Student: The target is a bacterial acylphosphatase: MKRLEAKAFGIVQGVFYRAFARRHARTLGITGTVRNLEDGSVEVIAEGDPALLIEFLGKLKEGSFFSKVQNIQAEYKESTGGFSGFNIEG

The starting nanobody, numbered sequentially along its chain, is: EVQLVESGGGLVQTGGSLRLSCTASGSISSFSLLGWYRQVPGTQYELVAGILSSGSTKYEDSVKGRFTISRDNAKNTLYLQMNSLKPEDTGMYYCAGDSPREAPVSWGQGTQVTVSS

Computed backbone of the complex, before any changes:
């Protein structure tokens, strides 16, 4: 189990990006959170199998129907085990 | 939290039409994006059509030319006009909205669309 911490930049708020992230995370069995940040970016924290996290990051780079993902900052860490599902937090 | 309630589904023959409505408990003008999703049996939810606050629309390729999304801000209602329906359009249809400041509005129970051959 690994932890992906990602921050997506671009046209990513108000375009169903958080709902897109939640849908794919739940399909892959990934736990964590997604939220809008005040700087206009979206923060994603995801925990799961490393191979599935790589696939999930690929989806985050593709983005939702109306989004335009310009850049993603991503970092892998050890899992904390602190999530019971994947939820939108803000 | 704004609640969204879908209606207008039903049983229709191939080639027929239906108009779906999505009524909000509050103002829909606060959403930057409103859309219709569907879940066809055995598939994941997919975005069928969306409308931005600017009025710009976007459609899934399989429904382009057949479906039209629109909204009436005064009535707090989002519409989906579905023409030339096919059996492949059968599914549960949901509306949803998004904005930069608020969590996405939860999905209602949906409205069933069944297209018979």
């Amino acid at each position: 189990m690994k932890r992906l911490e990602a921050k997506a930049f671009g046209i990513v708020q108000g375009v169903f990006y958080r709902a897109f992230a939640r849908r794919h995370a739940r399909t892959l069995g990934i736990t964590g959170t997604v939220r809008n940040l005040e700087d206009g970016s979206v923060e994603v924290i995801a925990e799961g199998d490393p191979a599935l996290l790589i696939e999930f990051l690929g989806k985050l780079k593709e983005g939702s129907f109306f989004s335009k993902v310009q850049n993603i900052q991503a970092e892998y860490k050890e899992s904390t085990g602190g999530f019971s599902g994947f939820n939108i937090e803000g | 939290e704004v609640q969204l309630v879908e209606s207008g589904g039903g049983l229709v023959q191939t080639g027929g039409s239906l108009r779906l409505s999505c009524t909000a408990s509050g103002s829909i003008s606060s959403f930057s994006l409103l859309g219709w999703y569907r879940q066809v049996p055995g598939t994941q939810y997919e975005l069928v059509a969306g409308i931005l606050s600017s009025g710009s629309t976007k459609y899934e390729d399989s429904v382009k030319g057949r479906f039209t999304i629109s909204r009436d801000n005064a009535k707090n209602t989002l519409y989906l006009q579905m023409n030339s329906l096919k059996p492949e359009d059968t599914g549960m249809y949901y509306c949803a909205g998004d904005s930069p400041r608020e969590a996405p509005v939860s999905w209602g129970q949906g409205t069933q669309v069944t297209v018979s051959s």

Tutor: Every structure and every change in binding here is a computed prediction, unconfirmed by measurement.

Student: My claim is that G50F, in the binder's CDR2, improves on the starting design. Agree or disagree?

Tutor: Disagree; it is predicted to bind worse. G50 only grazes the target's F66, and with phenylalanine there the complex cannot be modelled reliably. Glycine has no side chain, so perhaps there is no room for a ring. We keep the start.

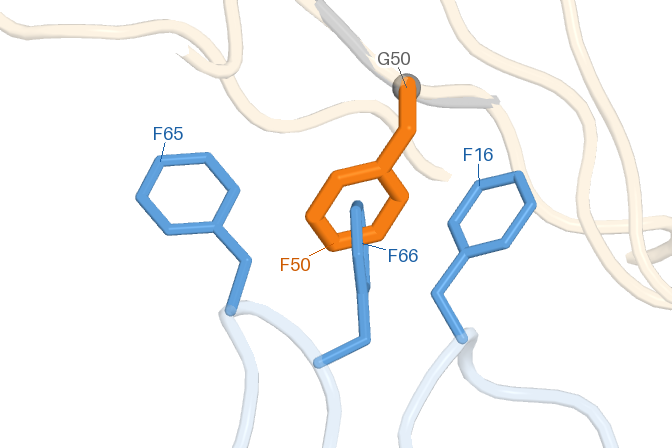
G50F laid onto the earlier pose near target F16, F65 and F66, with the old side chain gray, the new one orange and target residues blue. Throughout, dashed lines are the polar contacts of just the one model drawn; the text follows the consensus of the predictions, so the two can differ.

Student: Is binding worse or better with S32L, in CDR1?

Tutor: Neither; the prediction is about the same. S32 rests against the target's G14 and hydrogen bonds to its backbone. Leucine keeps the contact but has no hydroxyl for the bond, so its added nonpolar surface may just offset that loss. The start stays.

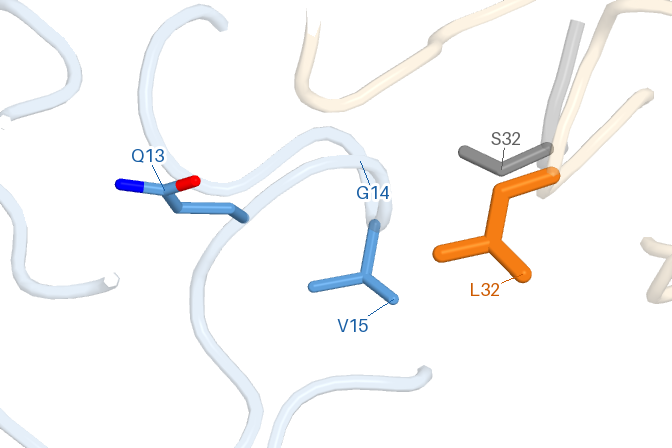
S32L beside target Q13, G14 and V15.

Student: Would S32R, with R101G and V105I in CDR3, make the binder better?

Tutor: Probably, yes, and by a large predicted margin. R32 trades the hydrogen bond to target G14 for one to the Q13 backbone, and lies against G14 and V15. Neither R101 nor V105 has a steady contact, but G101 bonds through its backbone to target Q13 and N36, while I105 nestles against F16, R18 and A19.

Glycine's flexibility may let CDR3 settle differently: binder A103 gains a backbone bond to target R18 as S99 loses one, and P100 gives up target G14 and N36. Binder Q44 and E102 also pick up target R23 and G90, respectively. No single swap can take the credit, and all three go into the best design so far.

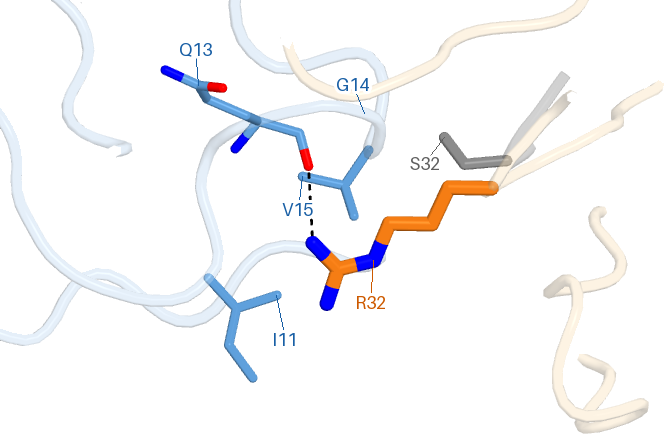
S32R beside target I11, Q13, G14 and V15.

Student: I claim that R32S with E102S beats the best design so far. Do you agree?

Tutor: I agree; predicted binding is better. S32 restores the hydrogen bond to the target's G14 backbone in place of arginine's contacts, and binder P100 regains G14. In CDR3, S102 touches target G90 as glutamate did, but without a negative charge. The swaps are not separated, though arginine at 32 evidently is not essential. Both carry forward.

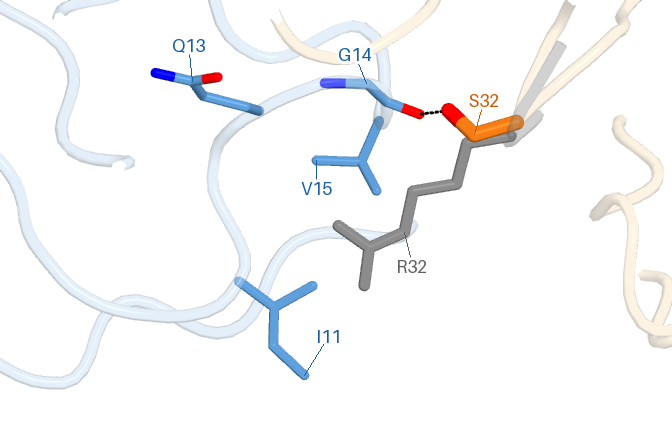
R32S beside target I11, Q13, G14 and V15.

Student: Does L33V, in CDR1, make binding worse or better?

Tutor: Better, in the prediction. L33 sits against the target's V15, F16 and F66, and valine keeps these while adding G14. Binder E46 gains target R23, although binder L47 loses F66. A shorter, branched side chain may let this hydrophobic patch sit more snugly. V33 joins the best design so far.

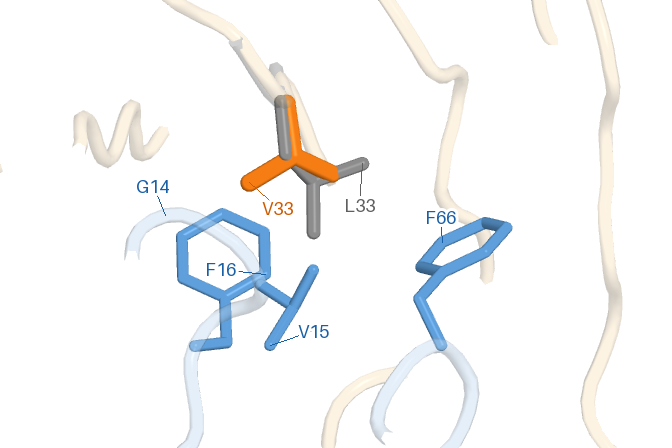
L33V among target G14, V15, F16 and F66.

Student: Would L34R, T57V and D98N, one in each CDR, improve the binder?

Tutor: Probably not; it looks far worse, with no dependable model of the complex. L34 and T57 only brush target F16 and F66, respectively. D98, however, lies against target G14 and F16, hydrogen bonds to the V15 and F16 backbone, and forms a salt bridge with R18. Neutral asparagine cannot make that bridge, a plausible cause, though the other swaps may contribute. We keep none.

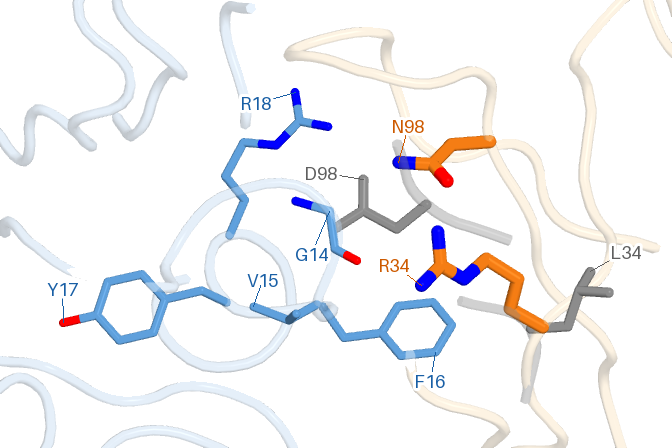
D98N and L34R laid onto the earlier pose near target G14, V15, F16, Y17 and R18.

Student: Suppose I claim Y59L, in CDR2, gives a better binder. Agree or disagree?

Tutor: Disagree; it is predicted to be about equal. Tyrosine and leucine both just skim the target's F65, so this position seems peripheral. Binder E46 loses some contact with target R23, at no evident cost. Y59 stays.

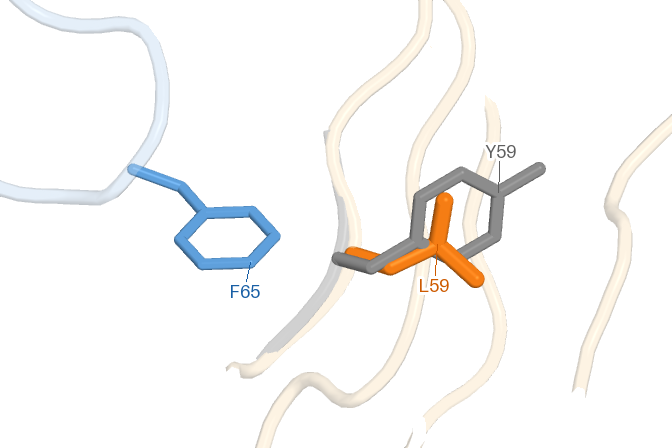
Y59L beside target F65.

Student: Is binding worse or better with V33M and L34Q in CDR1, plus L52P in CDR2?

Tutor: Far worse, by prediction. M33 keeps the target's V15, F16 and F66 but loses G14. Q34 skims F16 as leucine did. L52 leans on target F66, whereas proline makes no lasting contact. Losing that hydrophobic cover could matter, as could proline's constraint on the backbone, but the causes are entangled. All are dropped.

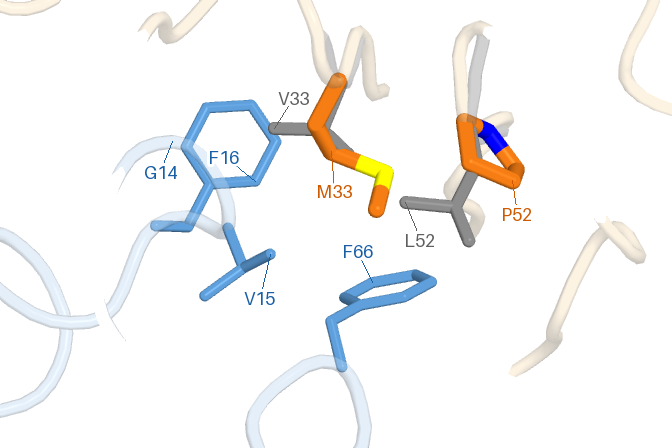
V33M and L52P near target G14, V15, F16 and F66.

Student: Would S56M in CDR2 and P104E in CDR3 help?

Tutor: Probably not; the pair looks worse. M56 makes fuller contact with target F66 than serine does, and E104, like proline, hardly reaches target R18. Binder S102 gains hydrogen bonds to R18 and N36 but leaves G90, while G101 loses its bond to N36. These contacts do not readily explain the decline; proline may have been holding CDR3 in shape. Neither swap stays.

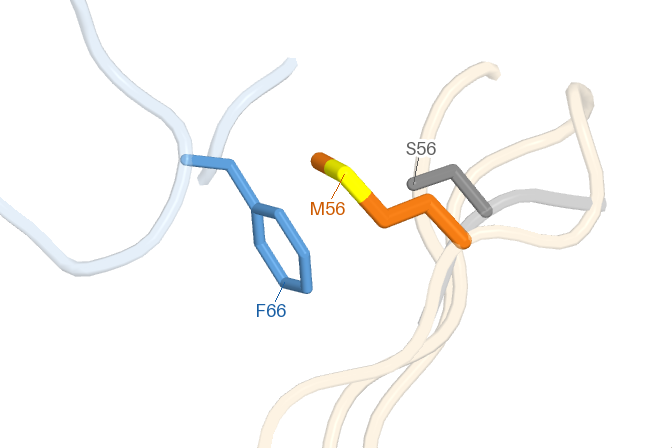
S56M beside target F66.

Student: My next claim is that G35S, L52V and A103E, spread across the three CDRs, improve binding. Agreed?

Tutor: No; predicted binding is far worse. S35 presses more closely on target F16 than glycine, V52 still meets F66, and E103 keeps the backbone bond to R18. Elsewhere, binder E46 loses its contact and salt bridge with target R23, and binder L47 loses F16. That suggests a shifted fit, though we cannot say which swap causes it. The best design so far stands.

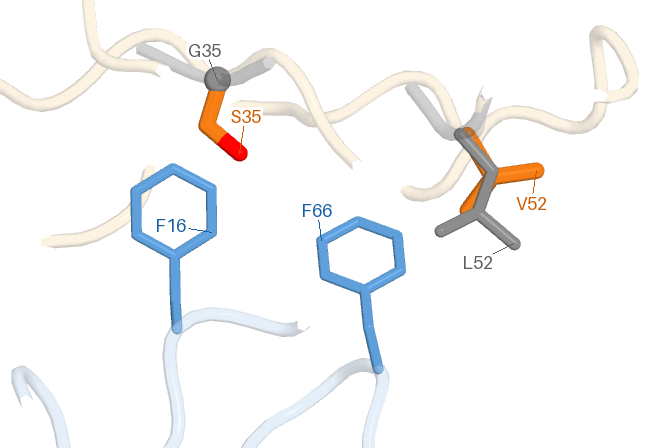
L52V and G35S near target F16 and F66.

Student: With L52F alone, is binding worse or better?

Tutor: Worse, as modelled. Phenylalanine touches the target's F66 just as leucine does, and binder L47 gains F66 too, but binder E46 loses its contact and salt bridge with target R23. The bigger ring may nudge the binder out of position, even though its chemistry suits an aromatic neighbor. L52 stays.

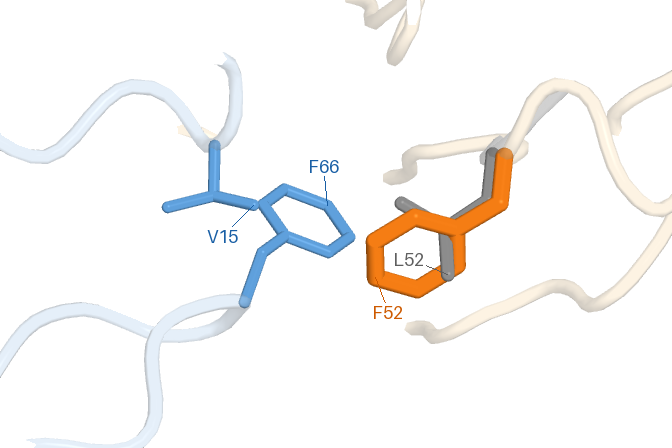
L52F beside target V15 and F66.

Student: Would V33Q with S102E make a better binder?

Tutor: Probably not; it looks far worse. Q33 loses target G14 and puts a polar amide against hydrophobic V15, F16 and F66. E102 gives up target G90 and sits near the target's E38, where like charges would repel. Binder E46 and L47 also lose contact with target R23 and F16, respectively. Either swap could hurt, and neither is kept.

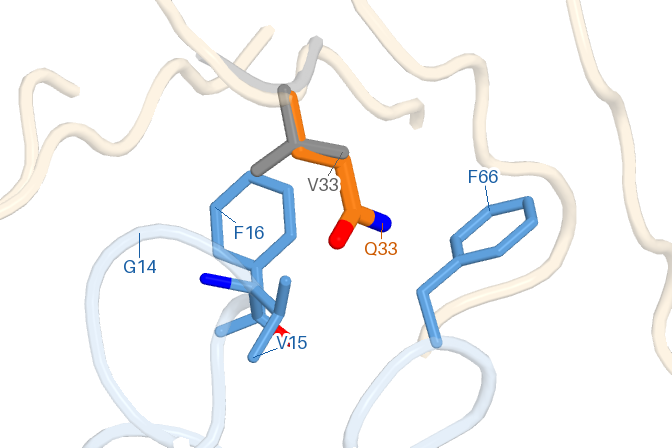
V33Q among target G14, V15, F16 and F66.

Student: I claim V33F, K58V and D98T together beat the best design so far. Agree or disagree?

Tutor: Disagree; the prediction is far worse, and no trustworthy bound arrangement emerges. In CDR2, K58 lies along the target's F65 and F66 and hydrogen bonds to the F65 backbone, which valine's side chain cannot do. T98 lacks the charge for target R18, and F33 may crowd the patch that valine fits. With several likely causes, we leave all three behind.

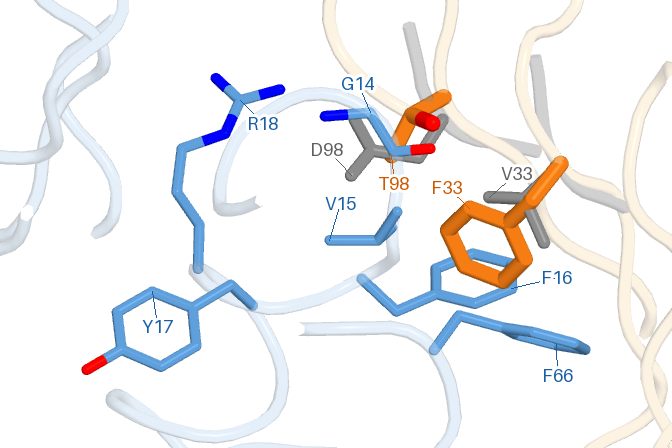
D98T and V33F laid onto the earlier pose near target G14, V15, F16, Y17, R18 and F66.

Student: Is binding worse or better with K58Q, D98Y and A103Q?

Tutor: It is expected to be far worse, and again the binder cannot be placed with confidence. Q58 is shorter than the lysine that spans target F65 and F66. A103 bonds to target R18 through its backbone, which glutamine could in principle preserve. Y98 puts a bulky neutral ring where a small acid meets the target's backbone and R18. That is my main suspect, but it is not isolated. Nothing carries forward.

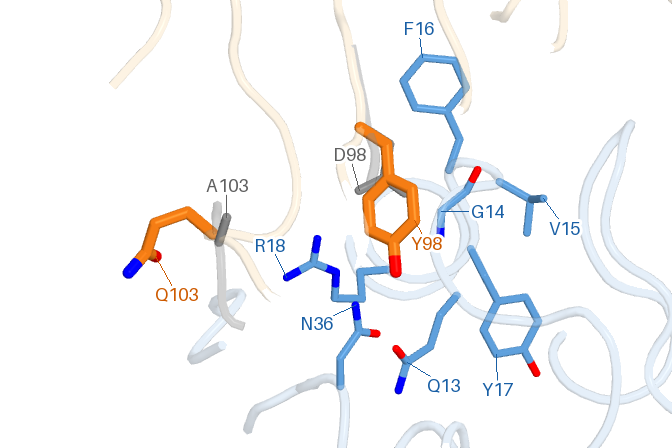
D98Y and A103Q laid onto the earlier pose near target Q13, G14, V15, F16, Y17, R18 and N36.

Student: Would G97I, in CDR3, improve things?

Tutor: Probably not; it looks far worse. Isoleucine, like glycine, only grazes the target's F16. Meanwhile binder S32 loses its hydrogen bond to target G14, and binder E46 and L47 lose contact with R23 and F16, respectively. Such scattered losses suggest that bulk next to D98 disturbs the loop and the overall fit. G97 stays.

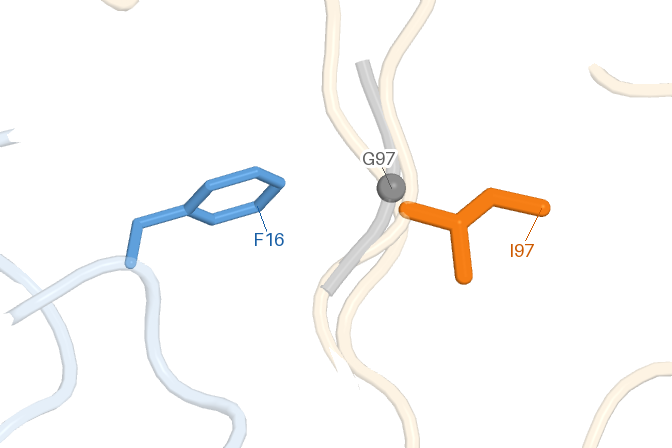
G97I beside target F16.

Student: My claim is that D98Q with G101Q binds better. Do you agree?

Tutor: I disagree; it is predicted to be far worse, with no reliable bound structure. Q98 lacks the charge that pairs with target R18, and Q101 may hinder the backbone shape that lets G101 bond to target Q13 and N36. Every replacement of D98 has now gone with an uncertain pose, though always alongside other swaps. We keep D98 and G101.

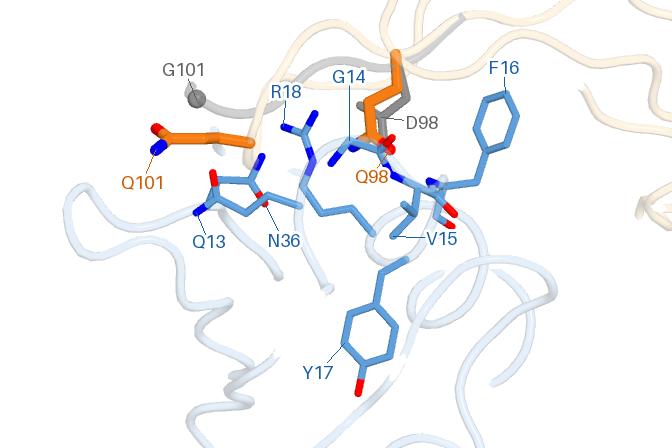
D98Q and G101Q laid onto the earlier pose near target Q13, G14, V15, F16, Y17, R18 and N36.

Student: Does P100G, in CDR3, leave binding worse or better?

Tutor: Worse, the prediction says. Proline's ring rests on the target's Q13 and G14, whereas glycine makes only glancing contact with G14, R18 and N36. Binder S32 gains contact with G14, but binder Q44 and E46 let go of target R23, salt bridge included. Proline probably supplies both contact surface and stiffness, so it stays.

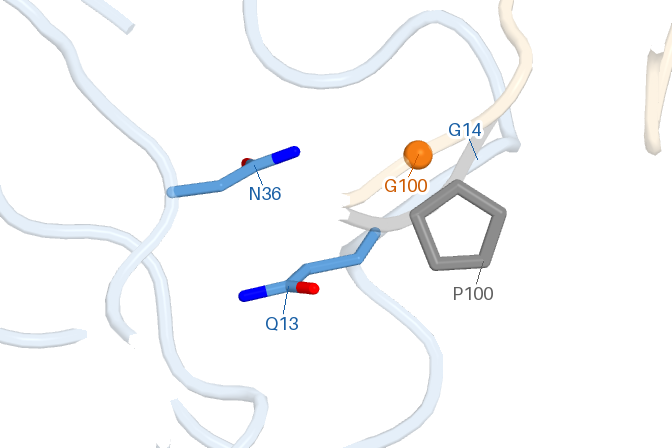
P100G near target Q13, G14 and N36.

Student: Would V33M, K58H and G101L make the binder better?

Tutor: Probably not; it looks far worse. M33 again loses target G14. H58 still touches target F65 and F66 but lacks lysine's hydrogen bond. L101 loses the backbone bonds to target Q13 and N36 and scarcely reaches N36. Binder E46 also loses some contact with target R23. The blame cannot be divided, and none is kept.

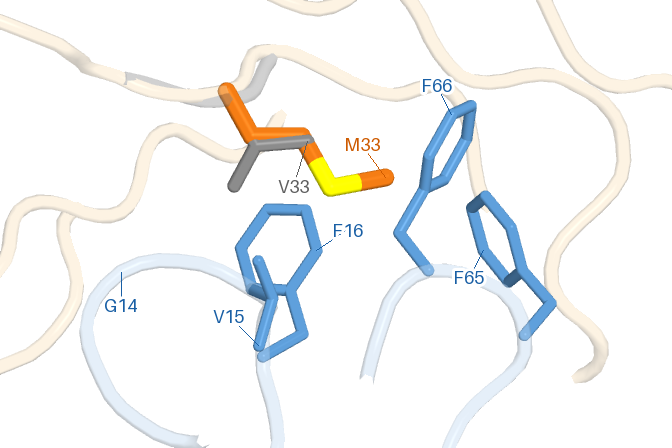
V33M near target G14, V15, F16, F65 and F66.

Student: Which design comes out best overall?

Tutor: The one carrying L33V, R101G, E102S and V105I, with serine restored at 32. It has a confidently modelled interface and is predicted to bind far better than the start: EVQLVESGGGLVQTGGSLRLSCTASGSISSFSVLGWYRQVPGTQYELVAGILSSGSTKYEDSVKGRFTISRDNAKNTLYLQMNSLKPEDTGMYYCAGDSPGSAPISWGQGTQVTVSS

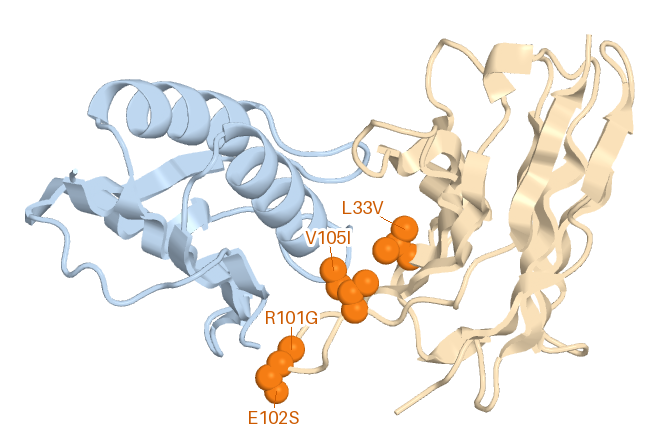
The whole final complex, with the target pale blue, the binder pale orange and side chains that differ from the start as orange spheres.

Student: So what does this target want from a binder?

Tutor: The predictions favor closely fitted hydrophobic cover for the target's V15, F16, F65 and F66. Compact V33 and medium-sized L52 provide it, with framework Y37 and L47, and A96 and I105 in CDR3. Binder K58 adds a long side chain that also bonds to the F65 backbone.

They also favor polar partners for the target's loop from Q13 to F16 and its helical arginines. Binder D98 appears central, meeting both the loop backbone and R18. S32 bonds to target G14, though that bond seems replaceable, and binder Q44 and E46 meet R23. CDR3 does best with glycine at 97, rigid P100, flexible G101 reaching target Q13 and N36, and small, neutral S102, while A103's backbone holds R18.

They disfavor bulk at binder positions 50 and 97, phenylalanine at 52 and glycine at 100. Less certainly, since these swaps came in combinations, they argue against replacing D98, K58 or G101, putting a large or polar side chain at 33, or placing an acid at 102 near the target's E38.